# Reading a minibinder's interface with a bacterial mRNA interferase

The binder covers a patch of strands and loops on a bacterial mRNA interferase, where exposed hydrophobic side chains lie among positively charged ones. It is a helical minibinder of 68 residues.

Target sequence: MSVNPGDIVTVDFPGVTGIKRRPAVVLSSATYHANRPDVIIGLITSQRKRLGVTDYVLQDWQAAGLRVASAFRSFIVTLPPSANLVRIGHLSERDWQGIRDCINLALER

Starting design: QKVEDMTTEELGQHMMNRYKATGNDVEELKKFVKEHVLGLDLSDLEIWFMQQGPEGVAIFKEILKAAQ

Computed backbone of the complex, before any changes:
Amino acid sequence: MSVNPGDIVTVDFPGVTGIKRRPAVVLSSATYHANRPDVIIGLITSQRKRLGVTDYVLQDWQAAGLRVASAFRSFIVTLPPSANLVRIGHLSERDWQGIRDCINLALER
Amino acid sequence: QKVEDMTTEELGQHMMNRYKATGNDVEELKKFVKEHVLGLDLSDLEIWFMQQGPEGVAIFKEILKAAQ
Repeated sequence: MSVNPGDIVTVDFPGVTGIKRRPAVVLSSATYHANRPDVIIGLITSQRKRLGVTDYVLQDWQAAGLRVASAFRSFIVTLPPSANLVRIGHLSERDWQGIRDCINLALER
Repeated sequence: QKVEDMTTEELGQHMMNRYKATGNDVEELKKFVKEHVLGLDLSDLEIWFMQQGPEGVAIFKEILKAAQ
């Protein structure tokens, strides 16, 4: 299964009581996917009130395939193919740009 | 800073510091959870505690029990 940057997915992610499904956004580019087996994702949360300055509240969450109002967390990881990524939607351009801005803020040179 | 204004990361750190300061007092932890954490989506807090290693996992298990 191929995924593209800006796709909203669900993934297997560790929890205290076992593996849980979590929403995430695909951050890695087509170039990355062509040259590596892993995918870079950022976690999505329904908790919109306890966010830091590098987190981003999605404006178009419903159109992106999410069932509740959601935010991007500056929690970025690489995941192996075994993480069972399932595509459920895709970000609007403005939300994708908002996330890129937050990532740039977090990783500023 | 009020508990309600903390980010998830600040809340996790606050709870861990408080728990250690009480000598791992489970009853005090339960009281805090019922007063401030009950009703929250715990998914992000879970991740924060897991990042703290085995001690964090153990504390989060007590938080889960108290939130039920």

At the outset, binder helix 3 lies across target F13, F75 and the P14–V16 loop. Helix 4 also reaches that loop, while the binder's N-terminal stretch meets target R50 and R73. Target residues are always labelled as such; all others belong to the binder.

Every structure and change in binding here is computed, and none is confirmed by measurement. Each candidate is built on, and compared with, the best design so far, called the working design.

## 1. E46T + Q51N + L64V

E46 forms a salt bridge with target K20 and hydrogen-bonds to the target V16 backbone. Q51 rests on target F75, and L64 grazes target T17. When these replacements are introduced, the predicted complex is much weaker, with no reliable binding geometry. Losing the E46 carboxylate is a plausible cause, though not isolated.

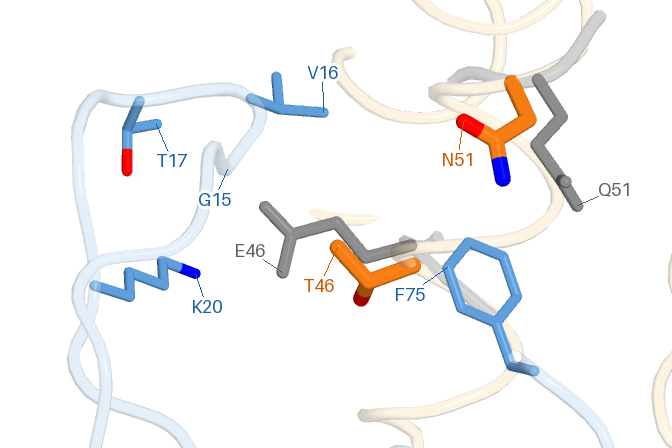
E46T + Q51N, overlaid on the earlier pose near target V16, K20 and F75, with old side chains gray, new ones orange and target residues blue. Each close-up shows one of several predicted models, with close polar atoms joined by dashes; a bond that most other predictions lack is treated as absent in the text.

## 2. Q51S + L64N

Q51 leans on target F75, while L64 only brushes target T17. The predicted verdict is an equivalent binder, so the working design stays. S51 has no lasting contact, N64 remains peripheral, and I47 gains target L43. The Q51 contact appears dispensable here.

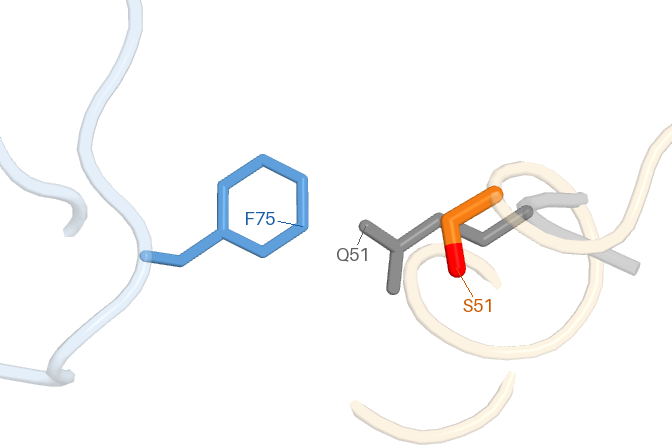
Q51S beside target F75.

## 3. L11K + D44H + Q51N

L11 lies against target R50, and Q51 against target F75. D44 hydrogen-bonds to target T45 and pairs with target R73. This variant is predicted to engage the target far less strongly, and cannot be placed with confidence. Removing an acid and adding a base probably suits neither arginine.

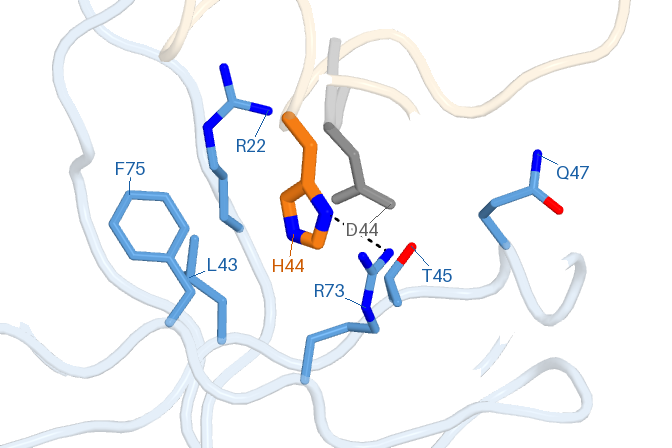
D44H among target R22, T45, R73 and F75.

## 4. E9D + I47F

E9 pairs with target R73, and I47 nestles among target F13, R22 and F75. Predicted binding deteriorates. D9 keeps the salt bridge, but F47 loses target R22 and D44 no longer presses against target R73. The ring may be too bulky, although the shorter acid could also contribute.

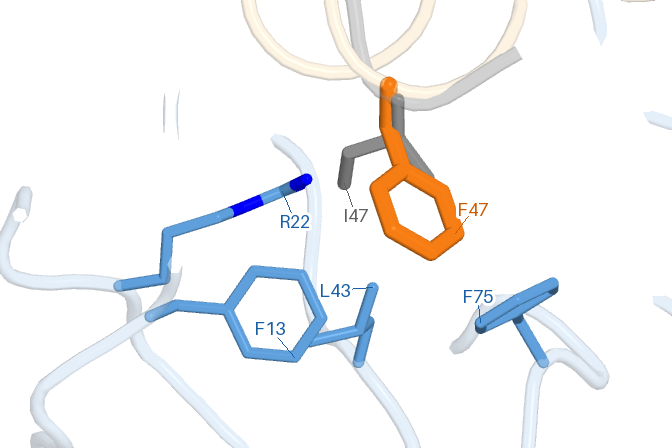
I47F with target F13, R22, L43 and F75.

## 5. L11R + L40V + E46Q

L11 contacts target R50, L40 skims target Q47 and R50, and E46 links target K20 and V16. The bottom line is much poorer predicted binding, without a dependable pose. Glutamine can hydrogen-bond but cannot form a salt bridge, and R11 may repel target R50.

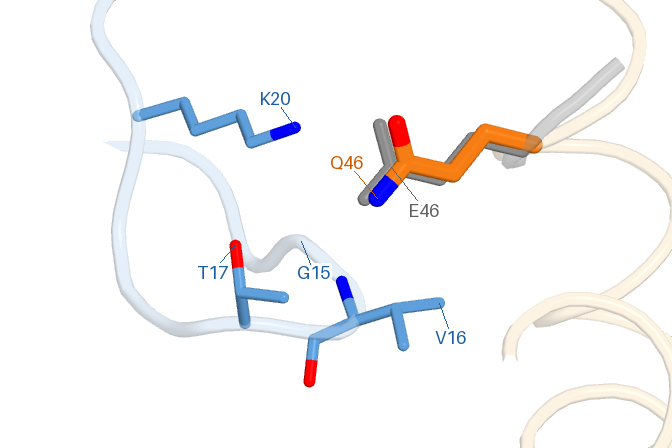
E46Q, overlaid on the earlier pose near target G15, V16 and K20.

## 6. V3P + S43D + I47V

V3 makes a backbone hydrogen bond to target R50, S43 grazes target R22, and I47 sits among target F13, R22 and F75. With these replacements the modelled complex is tighter, and this becomes the working design.

P3 keeps the backbone bond, D43 adds a salt bridge to target K20, and V47 meets target F13, L43 and F75. An extra acid beside a lysine is an attractive explanation, but the credit is shared.

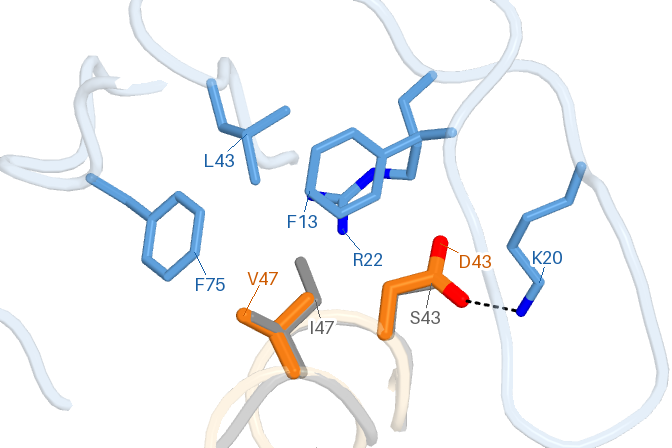
I47V + S43D with target F13, K20, R22, L43 and F75.

## 7. L11F + V47I + M50Q

L11 now only brushes target R50. V47 touches target F13, L43 and F75, and M50 covers target P14–V16. The computed verdict is an impaired binder.

F11 stays marginal, I47 regains target R22, and Q50 hydrogen-bonds to the target P14 backbone. These contacts do not explain the decline, though partly burying a polar amide may be costly.

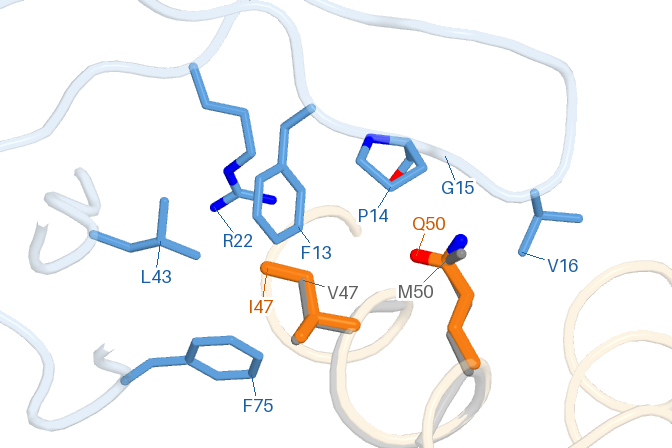
V47I + M50Q with target F13, P14, V16, R22 and F75.

## 8. L40K + F60Y

L40 now rests against target R50, and F60 against target V16. The variant is predicted to engage the target more strongly and becomes the working design.

K40 lies along target Q47, and Y60 keeps target V16. D41 gains a hydrogen bond to target Q47, and both D41 and L11 settle against target R50. The benefit may come from this rearrangement, with neither replacement tested alone.

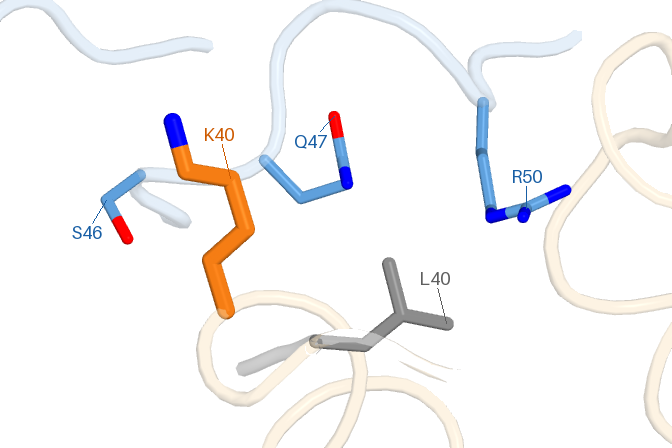
L40K near target S46, Q47 and R50.

## 9. D43E + E46L + L64T

D43 and E46 both pair with target K20, E46 also holds the target V16 backbone, and L64 skims target T17. Predicted binding deteriorates sharply, leaving no trustworthy pose. Leucine can make neither of E46's polar interactions, and a longer acid at 43 may fit poorly.

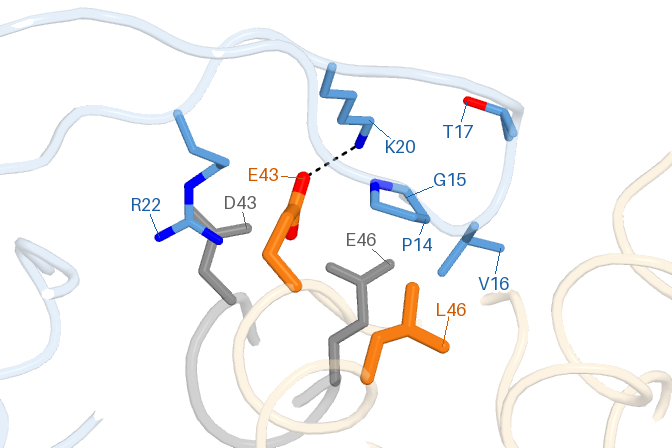
E46L + D43E near target V16, K20 and R22.

## 10. T8Q + M50L + Q51A

T8 shares a backbone hydrogen bond with target R50, M50 covers target G15 and V16, and Q51 meets target F75. The bottom line is far poorer predicted binding, with the pose unresolved. Since serine was tolerated at 51, suspicion falls more on branched L50 or on Q8 disturbing the start of helix 1.

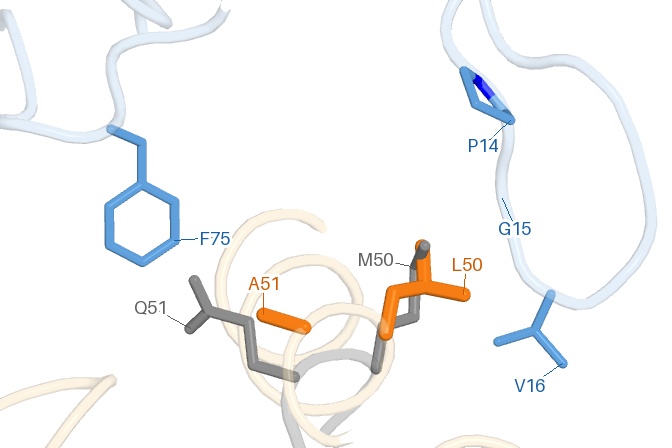
M50L + Q51A with target P14, G15, V16 and F75.

## 11. K20I + L38T + W48F

None of the binder's K20, L38 and W48 holds a lasting target contact. Once they are replaced, the predicted complex is tighter, and the candidate becomes the working design.

Of the new residues, only T38 reaches the target, grazing target Q47. D43 gains a backbone hydrogen bond to target R22 and M50 regains target P14, while V47 loses target F13. The effect is probably indirect, perhaps through how the helices sit together.

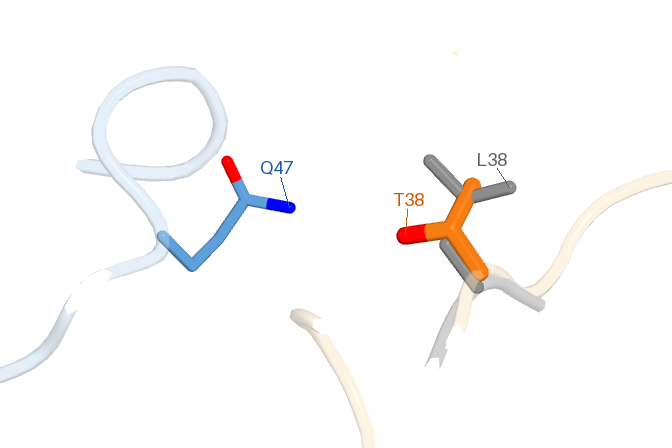
L38T beside target Q47.

## 12. E4Y + D43E

E4 brushes target R50, while D43 pairs with target K20 and hydrogen-bonds to target R22. The predicted verdict is a severely impaired binder.

Y4 remains marginal, E43 loses both interactions, and H36 loses a backbone bond to target R50. Charge at 43 is unchanged, so side-chain length probably matters, although E4Y also removes an acid.

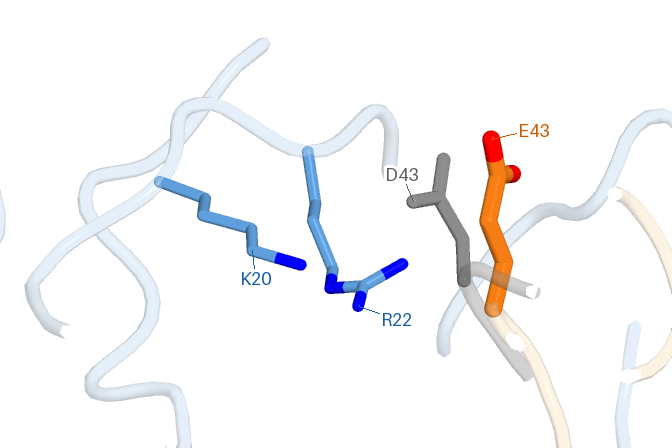
D43E with target K20 and R22.

## 13. E9N + K40G + Y60L

E9 pairs with target R73, K40 lies along target Q47, and Y60 touches target V16. This variant is expected to engage the target much less strongly. N9 and G40 lose contact, while L60 keeps target V16. The missing salt bridge and a helix-loosening glycine are both plausible causes.

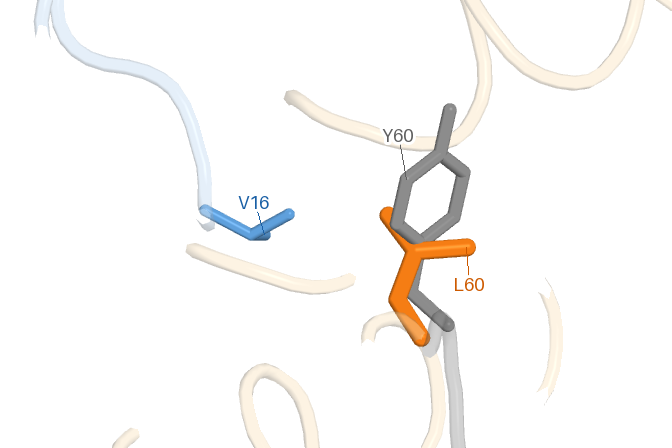
Y60L beside target V16.

## 14. T7N + H36F

T7 rests against target R50, and H36 makes a backbone hydrogen bond to it. Modelled binding deteriorates greatly, and no convincing pose emerges. Either replacement might reshape the binder around this arginine, since backbone bonds depend on local conformation.

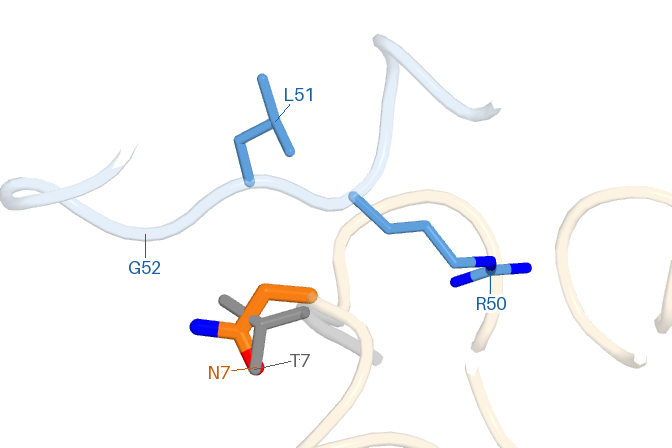
T7N, overlaid on the earlier pose near target R50, L51 and G52.

## 15. K2S + K40L + D43T

K2 has no persistent contact, K40 meets target Q47, and D43 holds target K20 and R22. The bottom line is much poorer predicted binding. S2 stays clear, L40 skims target S46 and Q47, and T43 only grazes target R22. Losing the salt bridge to target K20 is again a likely contributor.

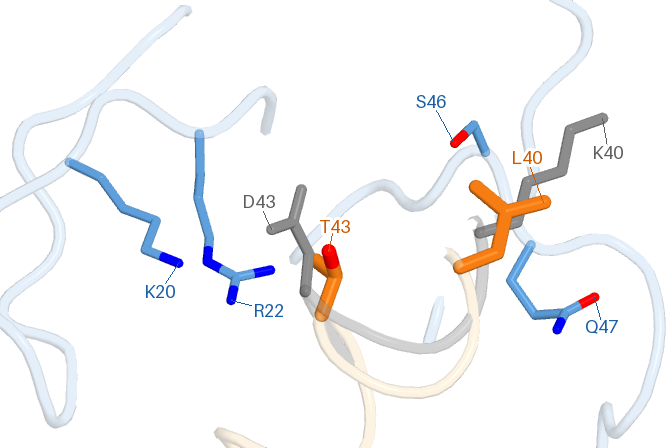
D43T + K40L with target K20, R22, S46 and Q47.

## 16. E9K + L11R + M50I

E9 pairs with target R73, L11 contacts target R50, and M50 covers target P14–V16. With these replacements the computed complex is far weaker and its geometry uncertain. The new positive charges probably repel the arginines, and branched I50 may follow the loop less well than flexible methionine.

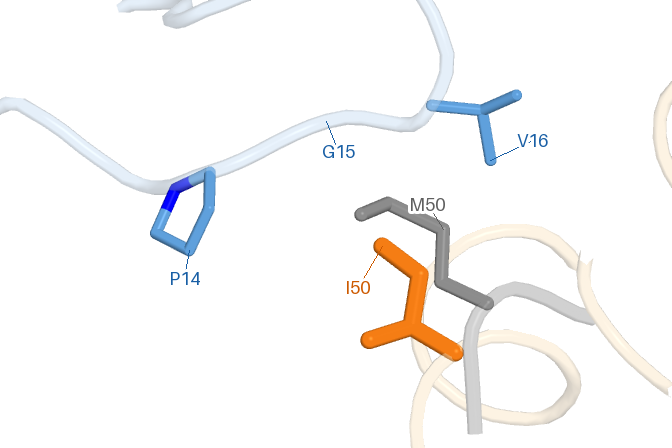
M50I against target P14, G15 and V16.

## 17. L11K + K40R + Q51M

L11, K40 and Q51 touch target R50, Q47 and F75, respectively. The predicted verdict is a badly impaired binder, lacking a reliable pose. Every candidate with a base at 11 fares this way, suggesting repulsion from target R50, although other replacements always accompany it.

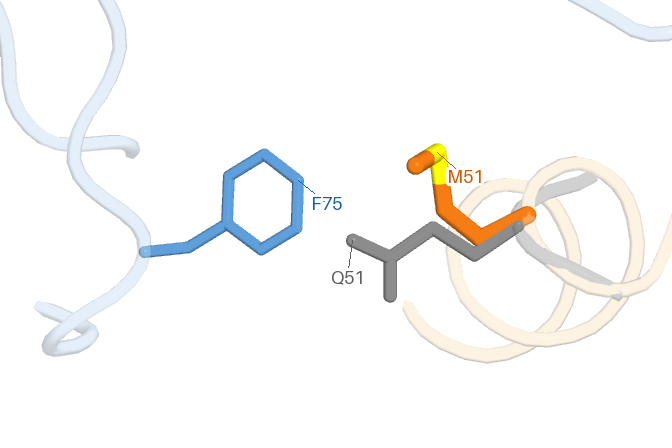
Q51M, overlaid on the earlier pose beside target F75.

## The resulting design

The best design overall is candidate 11, carrying V3P + K20I + L38T + L40K + S43D + I47V + W48F + F60Y. It is confidently placed and predicted to bind far better than the start.

Final sequence: QKPEDMTTEELGQHMMNRYIATGNDVEELKKFVKEHVTGKDLDDLEVFFMQQGPEGVAIYKEILKAAQ

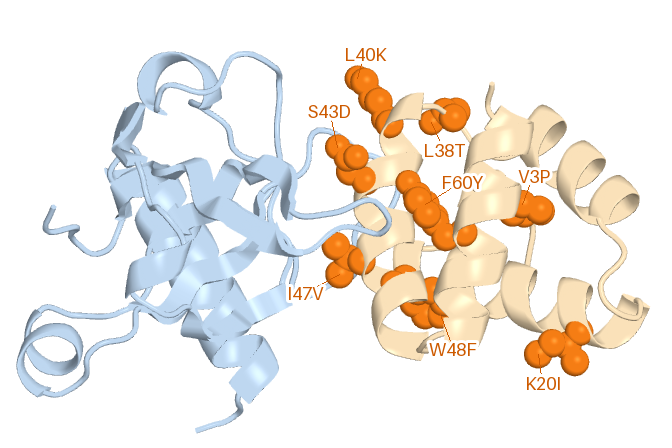
The final complex, with the target pale blue, the binder pale orange and side chains that differ from the start as orange spheres.

## What this target wants

The predictions favor acids facing the target's basic residues: D43 and E46 at target K20 and R22, E9 and D44 at target R73, and D41 at target R50. Target R50 also takes backbone hydrogen bonds from P3, M6, T8 and H36, with T7 and L11 alongside.

For nonpolar contact, they favor compact V47 against target F75, flexible M50 over target P14–V16, and V57 and aromatic Y60 at target V16. Lysine at 40 suits target Q47, while positions 51 and 64 show some tolerance.

Because replacements come in groups, the cautions are inferences. The predictions argue against positive charge at 9 or 11, removing the acids at 44 or 46, lengthening or neutralizing D43, a large ring at 47, and branched or polar substitutes for M50.